# Mutations in a minibinder against a QdtA cupin domain protein

The target was the sugar 3,4-ketoisomerase QdtA cupin domain-containing protein.

Target sequence: MLKIKSKISDKLLHIVYSSEEFTQERTELVGPDSFIQCAYLKLEKGKTFKPHRHIWKSPSYNKVIAQESWVVINGSVKALFFDTDGTFLESHILNAGDASFTLEGGHTYEILEDDTLVYEYKTGPYEGQERDKEFF

Starting binder sequence: SYLGVLSEGRQATVRMVLELLYRQVMRGEYDKVAANLRFFVEQGYMKPEDAAYVLEELKKVGTVEEAKSVVEEQAGRSDNPKAKALAELARQ

Backbone model:
Amino acid sequence: MLKIKSKISDKLLHIVYSSEEFTQERTELVGPDSFIQCAYLKLEKGKTFKPHRHIWKSPSYNKVIAQESWVVINGSVKALFFDTDGTFLESHILNAGDASFTLEGGHTYEILEDDTLVYEYKTGPYEGQERDKEFF
Amino acid sequence: SYLGVLSEGRQATVRMVLELLYRQVMRGEYDKVAANLRFFVEQGYMKPEDAAYVLEELKKVGTVEEAKSVVEEQAGRSDNPKAKALAELARQ
Repeated sequence: MLKIKSKISDKLLHIVYSSEEFTQERTELVGPDSFIQCAYLKLEKGKTFKPHRHIWKSPSYNKVIAQESWVVINGSVKALFFDTDGTFLESHILNAGDASFTLEGGHTYEILEDDTLVYEYKTGPYEGQERDKEFF
Repeated sequence: SYLGVLSEGRQATVRMVLELLYRQVMRGEYDKVAANLRFFVEQGYMKPEDAAYVLEELKKVGTVEEAKSVVEEQAGRSDNPKAKALAELARQ
């Protein structure tokens, strides 16, 4: 796990996971306060779970920020990470099974292989790109 | 023109980094200038020794136009097509 903090606020901005890092049955990939939530599960044949349903929650938020994760299914991606003011921080290559999380700050991606497949997860509700992001 | 070695998205990213870098120079924020020069090194636009030279020259300029000239002249000396594309974008 790689954590990338702001040089301005010292806040955690970006997280990168390699698929090779996971040794536990369940790993929480972000802190419990993040609007985006993700866990990595390492499971074996025959594992099952009791049937269940989820409950409605009534959270109260003054303000939310769109957060984003890329999970690379196939191929290769270079993720570029920036601070909240647009200053460059780091770049990392994501291969199949790797994931990135942006909690705050800037990012962009460069696709390194043809036929690269990625799941992109975002905090909802989604109201279109114009209401989710701005460019520096 | 060497701009064609870069996709439009890469050109936009380089323009954003350059525009921010020039503002950082004029504000005397040289730790941030160094970070944005490291972007050019890591992404293959500039050698580490050239970035070190550019940082020292950028500390001496008094105008945005002088800062643009420092970047353009150094990047334009390279045989690397990405560096030449950077030189062309530095003027914009």

All structures and binding outcomes described here were computed, and none was measured.

## Helix 1 and the adjoining loop

Variant 1 changed the binder from E to D at position 29, a loop position where the glutamate made no persistent contact with the target. Predicted binding was greatly weakened relative to the running best, then the starting design. The variant could not be placed reliably on the target. Aspartate keeps the negative charge and is only one methylene shorter, and the contacts did not explain so large an effect. The mutation was not kept.

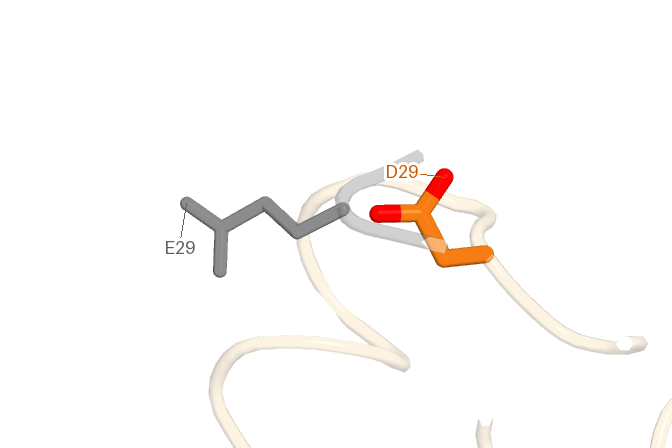
E to D at position 29, overlaid on the earlier pose, with the old side chain in gray, the new one in orange and no target residue (blue in these close-ups) near enough to draw. Throughout, dashed lines are the polar contacts of just the one model drawn; the text follows the consensus of the predictions, so the two can differ.

Variant 2 carried R to Q at position 10 in helix 1, where the arginine lay against target E110 and formed a salt bridge with it. The predicted consequence was enhanced binding. Q10 still rested on this strand residue, now through a hydrogen bond, and binder N36 gained a contact with target T87. The shorter, neutral amide may have satisfied the carboxylate without the cost of ordering a long, flexible arginine. This variant became the running best, and Q10 was carried forward.

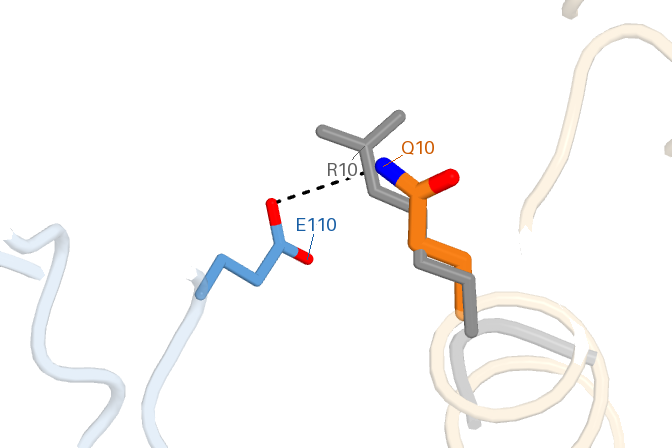
R to Q at position 10, shown with target E110.

Variant 3 introduced Q to H at position 24 in helix 1, replacing a glutamine that was hydrogen bonded to T87 in a target loop. The mutation decreased the computed affinity. H24 also bonded to T87, but binder N36 no longer leaned on that residue. A rigid imidazole may have made the bond in a geometry less suited to the surrounding interface, and Q24 was retained.

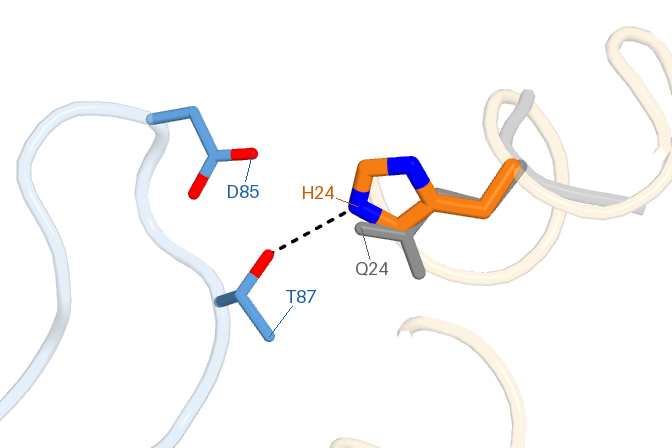
Q to H at position 24, shown with target D85 and T87.

Variant 4 was E to R at position 19, a charge reversal at a helix 1 site with no lasting target contact. Predicted binding was essentially unchanged relative to the running best. R19 reached the backbone of target F136 and formed a hydrogen bond, while the contact between binder N36 and target T87 disappeared. The gain and loss may have offset each other, or a bond from so mobile a side chain may have been worth little. The mutation was not carried forward.

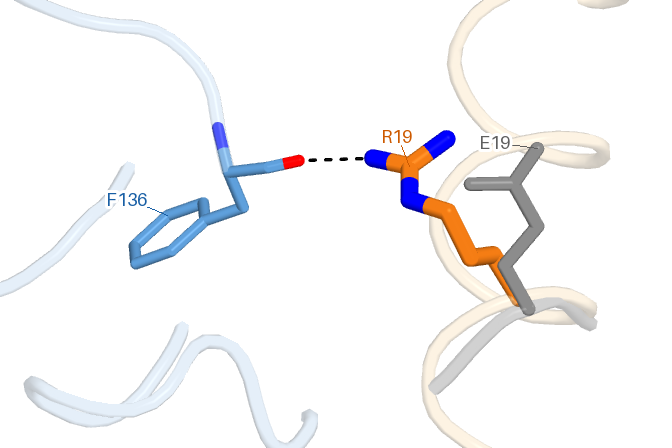
E to R at position 19, shown with target F136.

## The helix 2 face and outlying helix 4

Variant 5 carried Q to Y at position 43 in helix 2. The glutamine had hydrogen bonded to target K78 and S91 and lain against L80, all strand residues. A severe impairment of binding was predicted. No dependable bound arrangement emerged, so Y43 could not be assigned contacts. A bulky phenol probably could not reproduce the bonding of a compact amide, which offers both a donor and an acceptor. Q43 stayed.

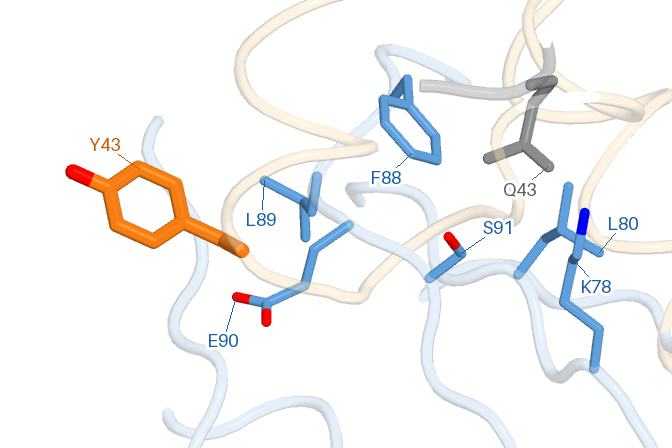
Q to Y at position 43, overlaid on the earlier pose, with target residues including K78, L80 and S91.

Variant 6 introduced R to I at position 38 in helix 2, where the arginine rested on target F88 and hydrogen bonded to the backbone of L89. This sharply decreased the expected affinity, and the binder's placement on the target became uncertain. Isoleucine is short and branched, and its side chain cannot donate a hydrogen bond, so loss of the link to L89 was a plausible cause. The mutation was discarded.

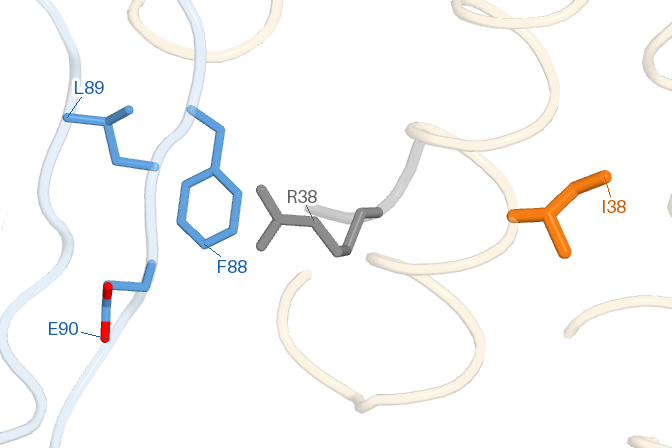
R to I at position 38, overlaid on the earlier pose, with target F88, L89 and E90.

Variant 7 was F to Y at position 39 in helix 2, whose phenyl ring sat against the hydrophobic target residues L80 and F88. Modelled binding was about level with the running best. Y39 touched the same residues, suggesting that the ring supplied the useful surface and that the added hydroxyl was tolerated without contributing. The running best kept F39.

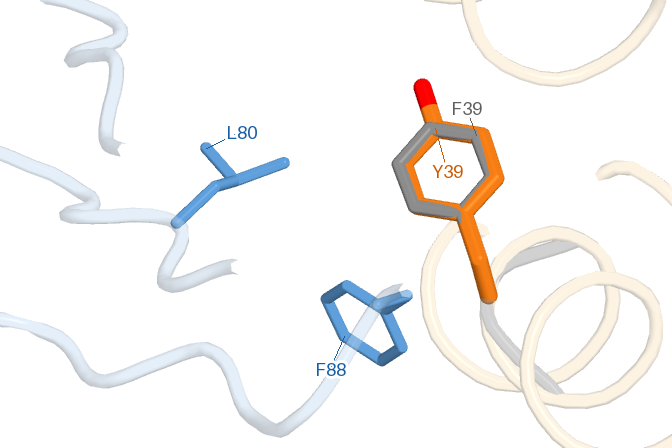
F to Y at position 39, shown with target L80 and F88.

Variant 8 carried S to R at position 69 in helix 4, where the serine had no regular partner on the target. No net effect on binding was predicted. R69 found no partner either, as would be expected of a site outside the interface. Binder N36 lost its contact with target T87, which suggested that this contact mattered little by itself. The mutation was not adopted.

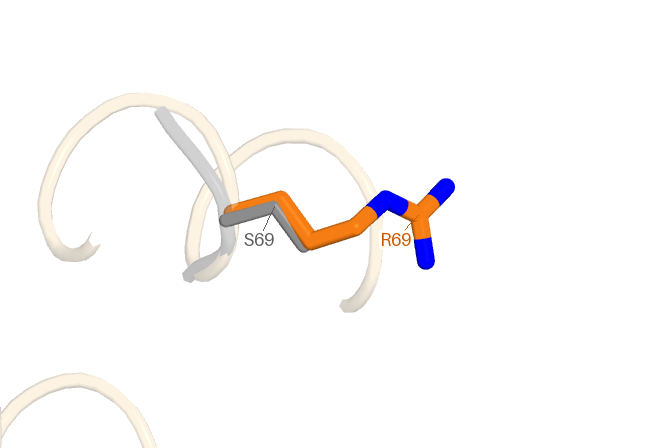
S to R at position 69, with no target residue near enough to draw.

## Helix 1 opposite target T108, T87 and E110

Variant 9 introduced T to L at position 13 in helix 1, where the threonine only grazed target F82 and T108. The mutation lowered the predicted affinity. L13 made firmer contact with T108, but binder Q10 ceased to lie against target E110. The larger side chain may have displaced its neighbour one helical turn away, gaining local contact at the expense of the overall fit. T13 was retained.

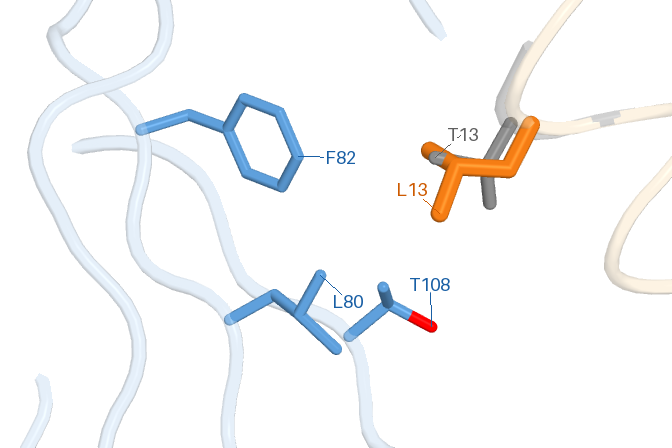
T to L at position 13, shown with target L80, F82 and T108.

Variant 10 was Q to T at position 24, again replacing the helix 1 glutamine that bonded to target T87. Computed binding was far weaker than for the running best, and the prediction gave no trustworthy complex. Threonine can form hydrogen bonds, but it is shorter than glutamine and less favorable in a helix. Together with the histidine result, this suggested that the position needed both reach and flexibility to engage T87 well. Q24 again stayed.

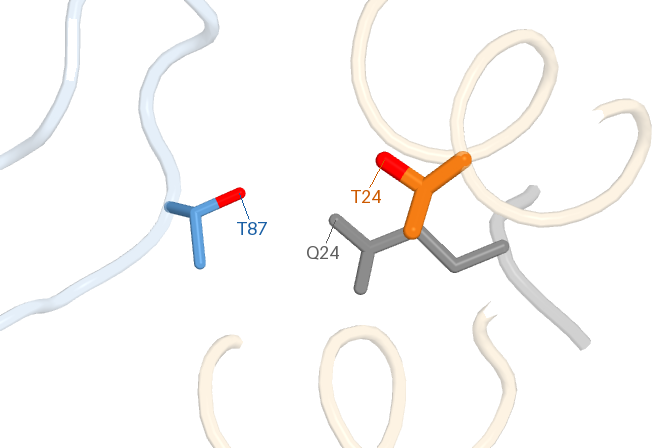
Q to T at position 24, shown with target T87.

Variant 11 carried Q to F at position 10, removing the helix 1 amide that touched and hydrogen bonded to target E110. The change was predicted to impair binding. F10 lay against both L80 and E110 of the target, but the hydrogen bond was gone, as was the contact of binder N36 with target T87. The extra hydrophobic contact apparently did not compensate for setting a nonpolar ring beside a carboxylate. Q10 was kept.

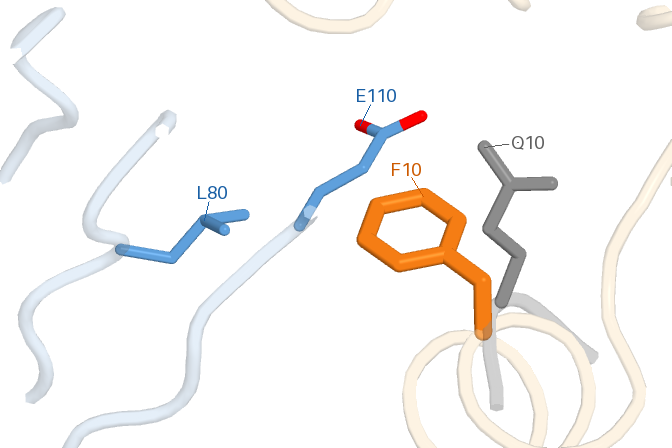
Q to F at position 10, shown with target L80 and E110.

## Helix 2 around target F88

Variant 12 introduced F to V at position 39, replacing the ring that spanned target L80 and F88. This decreased the modelled affinity. V39 reached only F88, and the nearby polar contacts rearranged. Binder E42 gained hydrogen bonds to target S91 and, through its backbone, to K78, while binder Q43 exchanged its bond to S91 for one to E110. Binder N36 also came away from target T87. Helix 2 may have shifted around the smaller residue, with the new bonds failing to make up for the missing ring. The mutation was dropped.

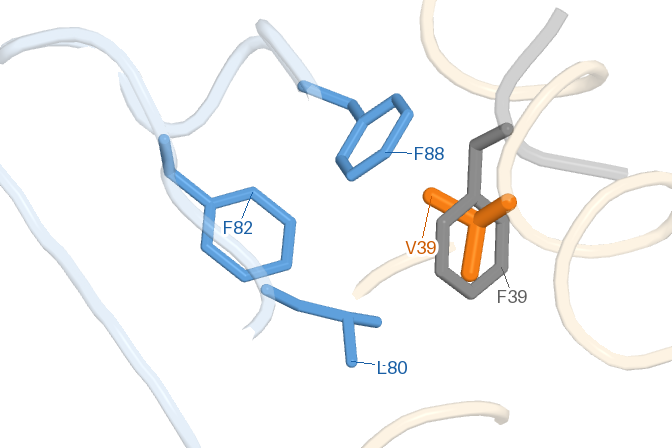
F to V at position 39, shown with target L80, F82 and F88.

Variant 13 was E to M at position 42 in helix 2, where the glutamate lay against target F88. Predicted binding fell far below that of the running best, and no bound orientation could be assigned with confidence. Methionine ordinarily suits an aromatic neighbour, so the F88 contact did not account for the result. The carboxylate may have mattered electrostatically, perhaps through nearby target K78. E42 remained in place.

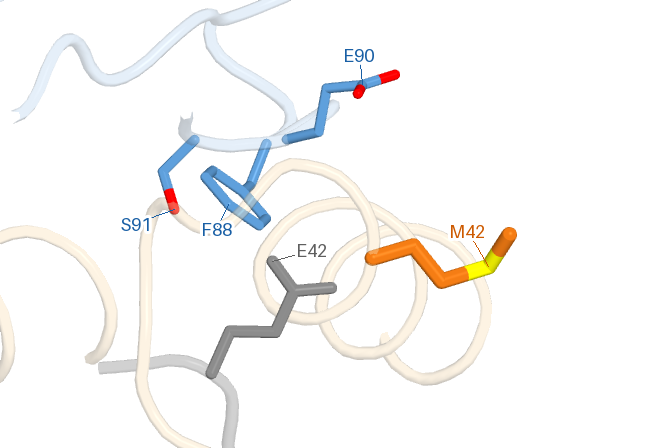
E to M at position 42, overlaid on the earlier pose, with target F88, E90 and S91.

Variant 14 carried N to D at position 36 in helix 2. The asparagine had touched target T87 and hydrogen bonded to the backbone of F88. The computed result was impaired binding. D36 still bonded to that backbone but lost the T87 contact. Because the two side chains are nearly the same size, the likelier causes were the cost of partly burying a charge or the loss of the amide donor. N36 was retained.

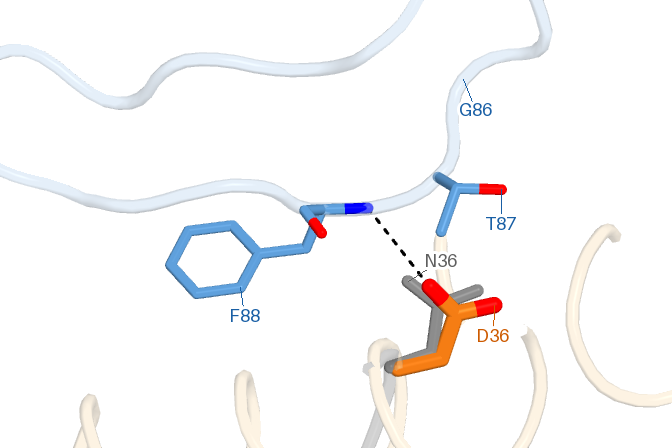
N to D at position 36, shown with target G86, T87 and F88.

## Helix 1 at target G86, and the binder loop

Variant 15 introduced L to V at position 20 in helix 1, where the leucine sat against G86 in a target loop. The mutation greatly increased the predicted affinity. V20 kept the G86 contact, binder V17 came to rest on target F82, and binder R23 formed a hydrogen bond to the backbone of target F136. In helix 2, N36, F39 and E42 lost their contacts with target T87, L80 and F88, respectively. Glycine leaves the backbone exposed, and a shorter residue opposite it probably let helix 1 settle closer, outweighing the losses along helix 2. This variant became the running best, carrying V20 alongside Q10.

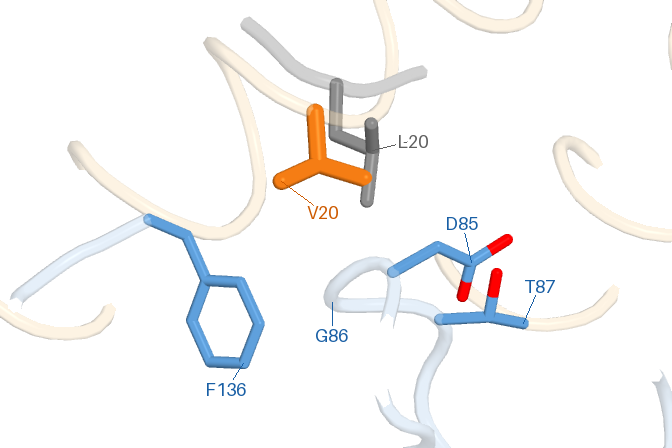
L to V at position 20, shown with target D85, G86, T87 and F136.

Variant 16 repeated E to D at position 29, now in the binder containing Q10 and V20. The loop glutamate still had no persistent target contact. Predicted binding was about the same as for the running best, and D29 likewise did not engage the target. The contrast with variant 1 might reflect an interface more tolerant of small disturbances, although the contacts at this position offered no explanation. The mutation was not kept.

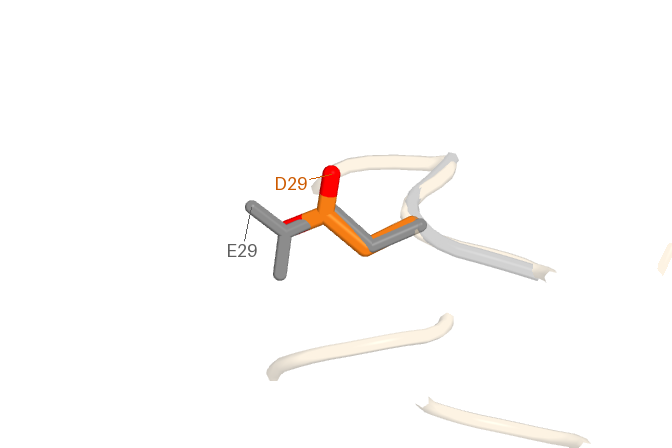
E to D at position 29, with no target residue close enough to appear.

## The interface as a whole

The best design overall was variant 15, which combined R to Q at position 10 with L to V at position 20. It was predicted to bind far better than the starting design, and its interface was modelled with confidence.

Final binder sequence: SYLGVLSEGQQATVRMVLEVLYRQVMRGEYDKVAANLRFFVEQGYMKPEDAAYVLEELKKVGTVEEAKSVVEEQAGRSDNPKAKALAELARQ

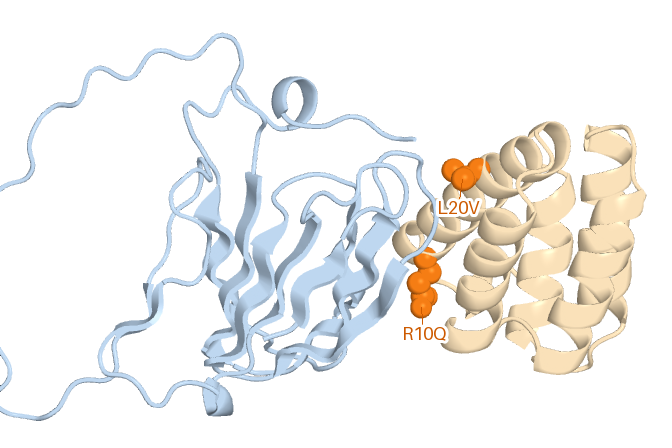
The final complex, with the target in pale blue, the binder in pale orange and the mutated side chains Q10 and V20 as orange spheres.

Along binder helix 1, the predictions favored a compact hydrophobic centre flanked by polar residues. M16 lay on target F82 and F136, V17 on F82, and V20 on G86, where valine was much preferred to leucine. At one end, glutamine at position 10 suited target E110 better than arginine or phenylalanine did. At the other, R23 bonded to the backbone of target F136, and glutamine at position 24 was the best of the partners tried for target T87.

Along helix 2, they favored an aromatic residue at position 39, either phenylalanine or tyrosine, against target F88. Around it, they favored a neutral amide at position 36 for the F88 backbone, a long donor at position 38 for the L89 backbone, and glutamine at position 43 for target K78, S91 and L80. Binder K32 added a salt bridge to target D85 and a contact with T87, but was never varied. Glutamate was preferred to methionine at position 42, although it had no steady contact in the final complex.

The predictions disfavored replacing the hydrogen-bonding residues with hydrophobic, aromatic or much shorter ones. They also disfavored a negative charge at position 36, the bulk of leucine at position 13 and removal of the ring at position 39. A new contact alone was no assurance of better predicted binding, which appeared to depend on how well both helices fitted the target together.